An isoleucine on one strand of Exosporium protein C, from Bacillales, meets all three binding loops of the 112-residue nanobody explored here. It offers a backbone hydrogen bond to one loop and a nonpolar surface to the other two.

Target sequence: MTHIIDYQATQPLNKTGETTFAIPHSPEKAILASIKLKISRRDSRNNRVELIATVGVKGITEISQVLFRIFRDNTEIFNAQVGIESTDSEQFYAQTFQAIDQNVSCGTHEYSLTVENLTSGASADIVGPLSFSGLAIGQDHKCC

Starting nanobody: EVQLVESGGGLVQAGGSLRLSCVASGIRVRFAKLAWYRQPPGNERDWVATILLQETDYADSVKGRFTVSRDNAKNTLYLQMNSLEPEDTATYYCWDSLNDIWGQGTLVTVSS

Modelled complex:
């Protein structure tokens, strides 16, 4: 059977609102959120970690190719790119995505959610909401 | 290249105050998760405070006495230390979490 190893979550912004900041252009990135998950020795390298993020973005000028990344400690484990329009009814985005990590060693691991704008001639802002959670799941020995 | 340079340490009497500075280059402090650590003489580094965006967190031993902040225009992280005690004597370091970069440290000595 499966069991919960650890769960951590943060929600610094709970709604779409005013600009928090302009998304930096690559290679600069901004850390949006960070959580720490503890993997027990019992579950070392025998686990899955489900990560869920929601990030509110507003297109400001042109079309931004926005890149979200998730790092375990200093290692990128996931990225996702999205095109952000800046005109008409298509300028506000609530991007929700899931990443799955696995076989994480025992100890405390920091997961960081980052954002950057790949398009030097375009701009987009973080406007909320903003949430990030991690759920570490282990596997018990099967008895049936 | 990311660099962090601490300053503002010195000798102060118990009950006094100091403000430490950490000037960053190669990153912008507004986008980073930054922390203060301290290493008492002959001991390991202990976490002091962390700042990310609008969130701050403190070790229990300094809560209420120390305040972490930043000035985005000067690209500088601060640690305001009030009501200093001899047990606060340590070398203080700033740390950039994602890049795992440390400054050189600044010595704080609190005398009785």
């Amino acid at each position: 059977m499966t069991h919960i190893i650890d769960y951590q979550a943060t929600q610094p912004l709970n709604k779409t609102g005013e600009t928090t900041f302009a998304i930096p252009h690559s290679p600069e990135k901004a850390i949006l959120a960070s959580i720490k998950l503890k993997i027990s020795r019992r579950d070392s390298r025998n686990n899955r970690v489900e990560l869920i993020a929601t990030v509110g973005v507003k297109g400001i000028t042109e079309i931004s190719q926005v890149l979200f990344r998730i790092f375990r400690d200093n290692t990128e484990i996931f990225n996702a790119q999205v095109g952000i329009e800046s005109t008409d009814s298509e300028q506000f985005y609530a991007q929700t995505f899931q990443a799955i990590d696995q076989n994480v060693s025992c100890g405390t691991h920091e997961y960081s959610l980052t954002v950057e704008n790949l398009t030097s001639g375009a701009s987009a802002d973080i406007v909320g909401p903003l949430s990030f959670s991690g759920l570490a799941i282990g596997q018990d020995h099967k008895c049936c | 290249e990311v660099q962090l340079v601490e300053s503002g340490g010195g000798l102060v009497q118990a009950g006094g105050s100091l403000r430490l500075s950490c000037v960053a280059s190669g990153i912008r402090v507004r986008f980073a998760k930054l922390a203060w650590y301290r290493q008492p003489p002959g001991n390991e580094r202990d976490w002091v405070a962390t700042i990310l965006l609008q969130e701050t967190d403190y070790a229990d031993s300094v809560k209420g006495r120390f305040t972490v902040s930043r000035d985005n225009a000067k690209n500088t992280l601060y640690l305001q230390m009030n009501s200093l005690e001899p047990e606060d004597t340590a070398t203080y370091y700033c740390w950039d979490s994602l890049n795992d970069i440390w400054g050189q440290g600044t010595l704080v000595t609190v005398s009785s």

Every structure here is computed, and every gain, loss or unchanged outcome is an estimate rather than a measurement. Numbering runs sequentially along each chain, not by an antibody scheme.

At the start, the binder's CDR1 loop supplies that backbone bond, from F31 to target I31, plus salt bridges from R28 and K33. CDR2 contributes L52 and L53, while CDR3 adds S97 and L98. Each candidate makes one or two swaps in the working design, the best version so far, and is compared with it.

What happens with L52→F in CDR2?

Result: The swap is predicted to impair binding severely. Leucine rests against target I31 and A33, whereas the phenylalanine version has no reliable modelled placement. Both side chains are hydrophobic, so the ring's size or shape may be the problem.

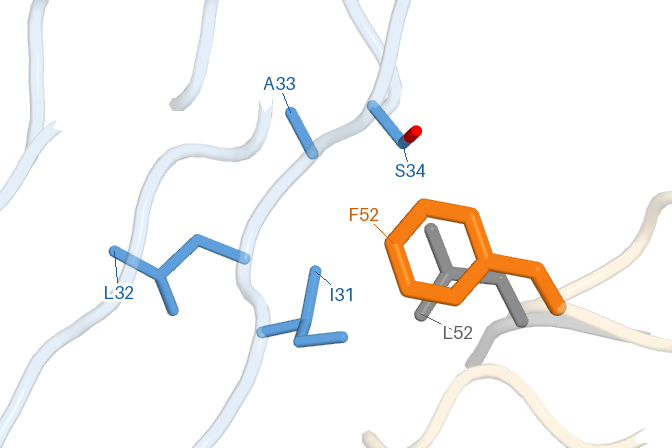
L52→F near target I31 and A33, with the old side chain gray, the new one orange and target residues blue. Throughout, dashed lines are the polar contacts of just the one model drawn; the text follows the consensus of the predictions, so the two can differ.

How does F31→L fare in CDR1?

Result: This candidate is expected to be a much weaker binder. The original ring lies against target F21, P24, E28 and A30. Leucine probably covers that patch less well, though the new complex is too uncertain to show it.

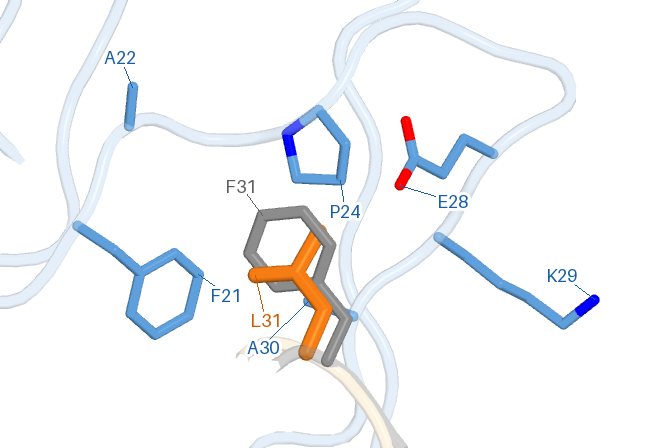
F31→L beside target F21, P24, E28 and A30.

What about L53→F/E55→Y, both in CDR2?

Result: Weaker binding is predicted. Binder L53 sits against target F21 and L32, while E55 only grazes target T10 and P12. With two added rings and no dependable pose, neither swap can be singled out.

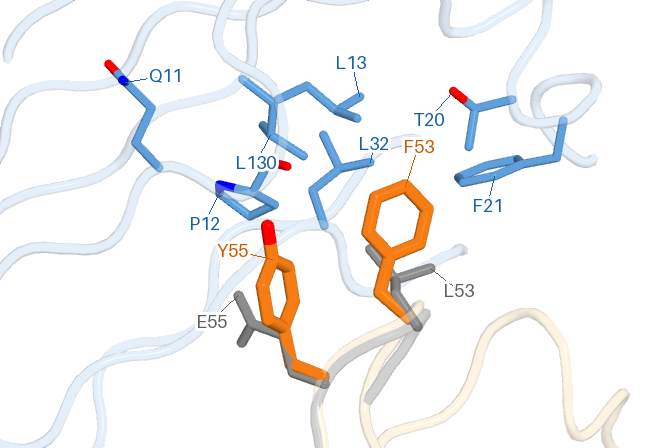
L53→F/E55→Y near target P12, F21 and L32.

What does L98→A do in CDR3?

Result: Predicted binding is essentially unchanged, and the working design keeps leucine. That leucine contacts target K29, I31 and F71; alanine merely brushes target I31 and N74. The hydrogen bond from binder S97 to target E110 also disappears. The contacts do not explain why these losses cost so little.

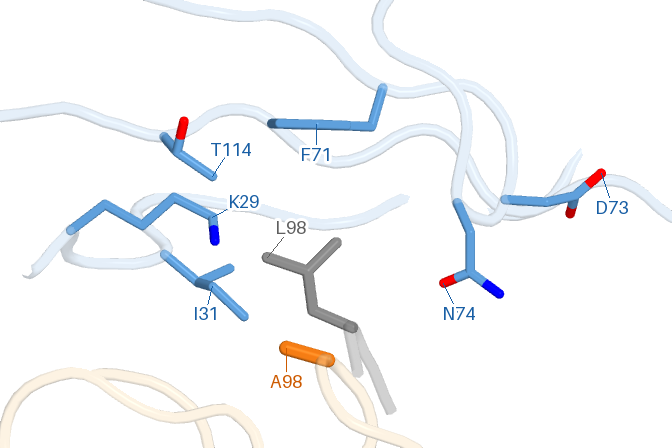
L98→A near target K29, I31, F71 and N74.

How does the pair A32→D/E55→N perform?

Result: It is predicted to impair binding greatly. Both original residues make only glancing contact, A32 in CDR1 with target I31, and E55 with target T10 and P12. The candidate cannot be placed reliably. A charge beside nonpolar I31 could be costly, but that swap is not tested alone.

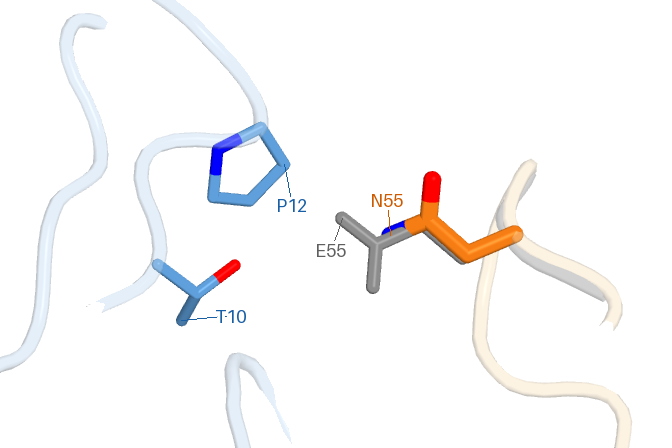
E55→N, laid onto the earlier design's pose, near target T10 and P12.

What comes of R30→Q/E55→Q?

Result: The pair is predicted to improve binding, and both swaps enter the working design. Binder position 30, in CDR1, has no consistent target contact before or after. Q55 settles against target P12, which glutamate only skimmed. A neutral amide may suit the proline's surface better than a charge does, although the gain cannot be assigned to either swap.

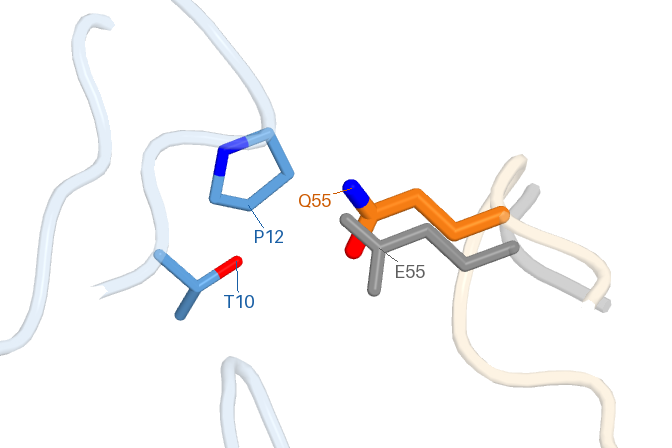
E55→Q beside target T10 and P12.

With those glutamines in place, what does F31→L do?

Result: The candidate is expected to be a weaker binder. Leucine keeps the backbone bond to target I31 and still meets target F21, P24 and A30, but it and binder R28 both lose their packing against target E28. Binder K33 and L52 gain contact with target S34, apparently too little to replace the ring's broader coverage.

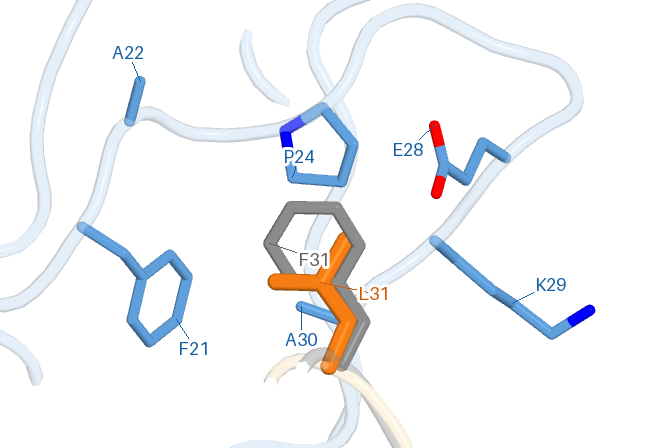
F31→L among target F21, P24, E28 and A30.

How about L52→R/S97→D, in CDR2 and CDR3?

Result: A large loss of binding is predicted, and no trustworthy pose emerges. Arginine puts a charge where leucine met target I31 and A33. Aspartate replaces a serine that hydrogen-bonds to target E110, potentially setting two negative charges together. Either could hurt.

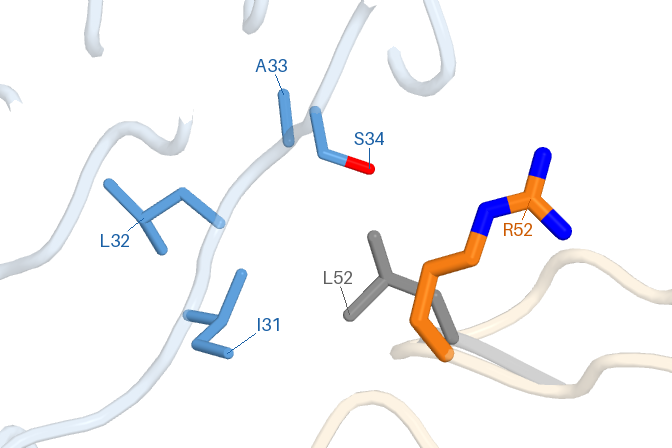
L52→R, laid onto the earlier design's pose, near target I31 and A33.

What is the effect of S97→Y?

Result: This swap is predicted to impair binding. Tyrosine trades serine's hydrogen bond to target E110 for packing against it, and forms hydrogen bonds to target S112 and the backbone of target D73. Meanwhile, binder L98 loses contact with target F71. The larger residue may be making its new contacts at its neighbour's expense.

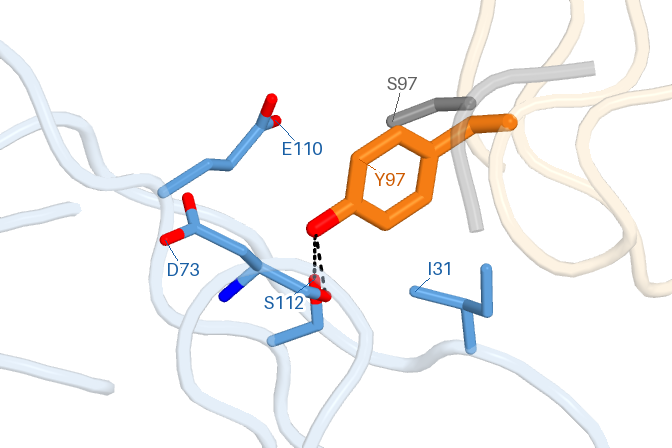
S97→Y near target D73, E110 and S112.

Where does L52→K/N99→F lead?

Result: A far weaker binder is expected, with its position on the target unresolved. Binder N99, in CDR3, hardly reaches target N74, whereas L52 lies against target I31 and A33. Losing that leucine would fit the earlier results at position 52, but the added phenylalanine may also contribute.

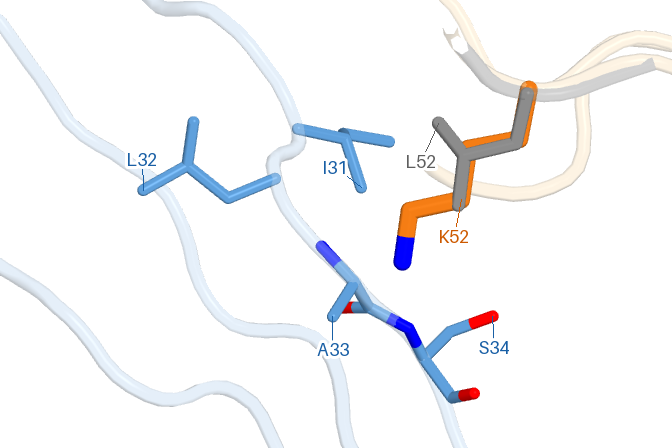
L52→K, laid onto the earlier design's pose, beside target I31 and A33.

What does F31→V change?

Result: Predicted binding falls sharply, and the model finds no convincing arrangement. Short, branched valine probably cannot span the target patch of F21, P24, E28 and A30. Together with the leucine candidates, this suggests that hydrophobicity alone is not enough here.

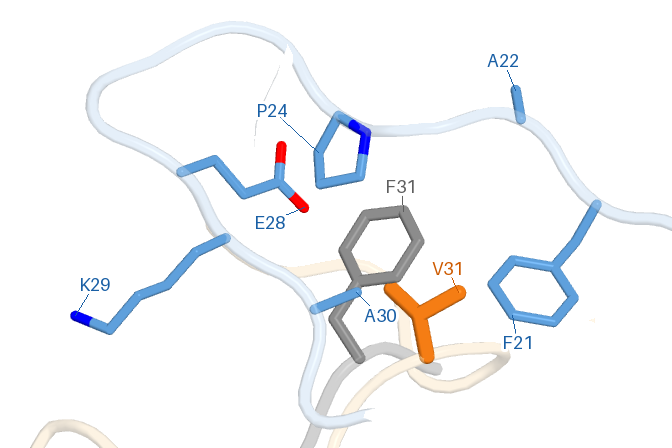
F31→V near target F21, P24, E28 and A30.

How does K33→Y play out in CDR1?

Result: It is expected to make a weaker binder. Lysine forms a hydrogen bond to target S34 and a salt bridge with target E110. Tyrosine leans on both, and on target I31, but makes neither polar interaction. Pairing the charges seems more valuable here than covering more surface.

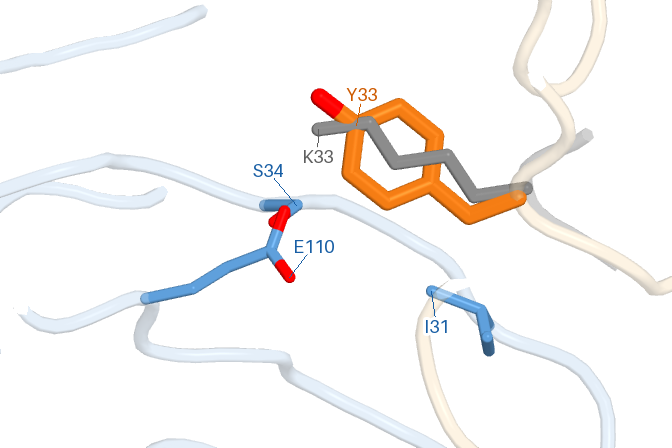
K33→Y beside target I31, S34 and E110.

And R28→F, in the same loop?

Result: The swap is predicted to impair binding heavily. Binder R28 lies along target E28 and forms a salt bridge with it, which an uncharged ring cannot do. That loss is a plausible cause, though the candidate's own contacts remain uncertain.

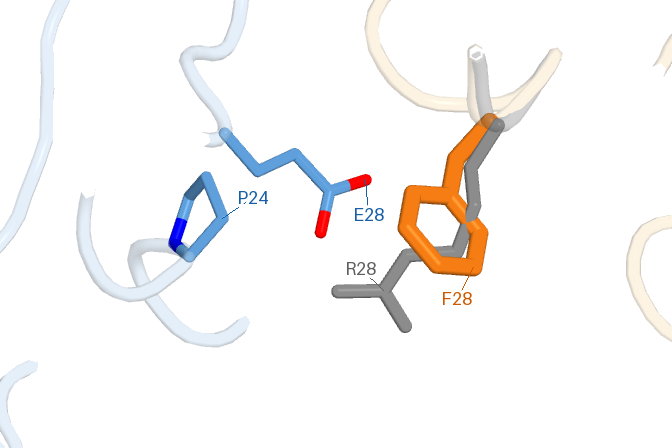
R28→F, laid onto the earlier design's pose, near target P24 and E28.

What follows from L98→F in CDR3?

Result: This candidate is expected to be a much stronger binder and becomes the working design. Phenylalanine retains leucine's contacts with target K29, I31 and F71 and also reaches target S112. Binder R28 loses its packing against target E28, though not the salt bridge, and binder S97 loses its hydrogen bond to target E110. Since alanine and leucine performed alike, the benefit may require a ring broad enough to fill this patch.

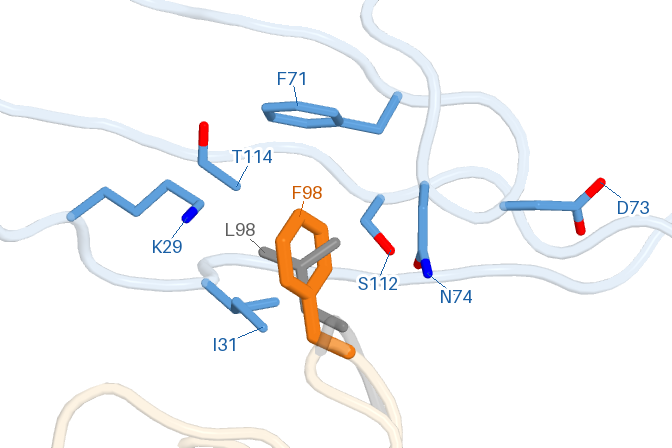
L98→F among target K29, I31, F71 and S112.

What happens with L53→V/F98→Y?

Result: Together they are predicted to impair binding greatly, so neither is kept. Valine holds on to target F21 but loses target L32. Tyrosine contacts and hydrogen-bonds to target K29, giving up target I31, F71 and S112. Elsewhere, binder K33 gains target I31, binder L52 gains target S34, and binder Q54 replaces Q55 against target P12. Both swaps shed nonpolar contacts, so either or both could be responsible.

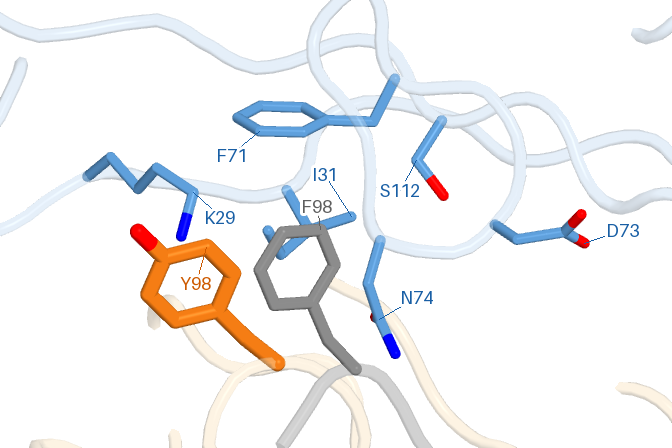
F98→Y near target K29, I31, F71 and S112.

The best design overall carries R30→Q/E55→Q/L98→F. It is predicted to bind far more strongly than the starting nanobody, and its interface is modelled with confidence.

Final sequence: EVQLVESGGGLVQAGGSLRLSCVASGIRVQFAKLAWYRQPPGNERDWVATILLQQTDYADSVKGRFTVSRDNAKNTLYLQMNSLEPEDTATYYCWDSFNDIWGQGTLVTVSS

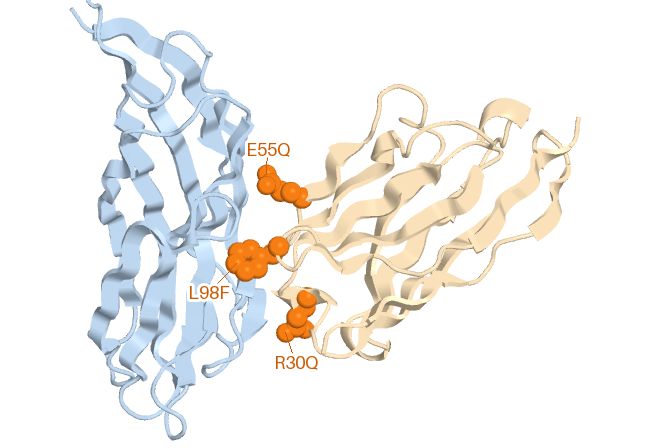
The final complex, with the target pale blue, the binder pale orange and side chains that differ from the start as orange spheres.

For this target, the predictions favor well-fitted hydrophobic side chains around its I31, supported by polar pairings. Phenylalanine is preferred at binder position 31, covering target F21, P24, E28 and A30 while its backbone bonds to I31. It is also preferred at binder position 98, against target K29, I31, F71 and S112. Leucines at binder positions 52 and 53 cover target I31 through A33, although position 53 was only varied alongside other swaps.

The predictions also favor positive residues facing the target's glutamates: binder R28 for target E28, and binder K33 for target E110. Neutral Q55, introduced together with Q30, rests on target P12 and hydrogen-bonds to target T10 in the final model. The changes they disfavor are smaller aliphatic residues at binder position 31, a ring or probably a charge at 52, tyrosine at 97, and aromatic replacements for either salt bridge.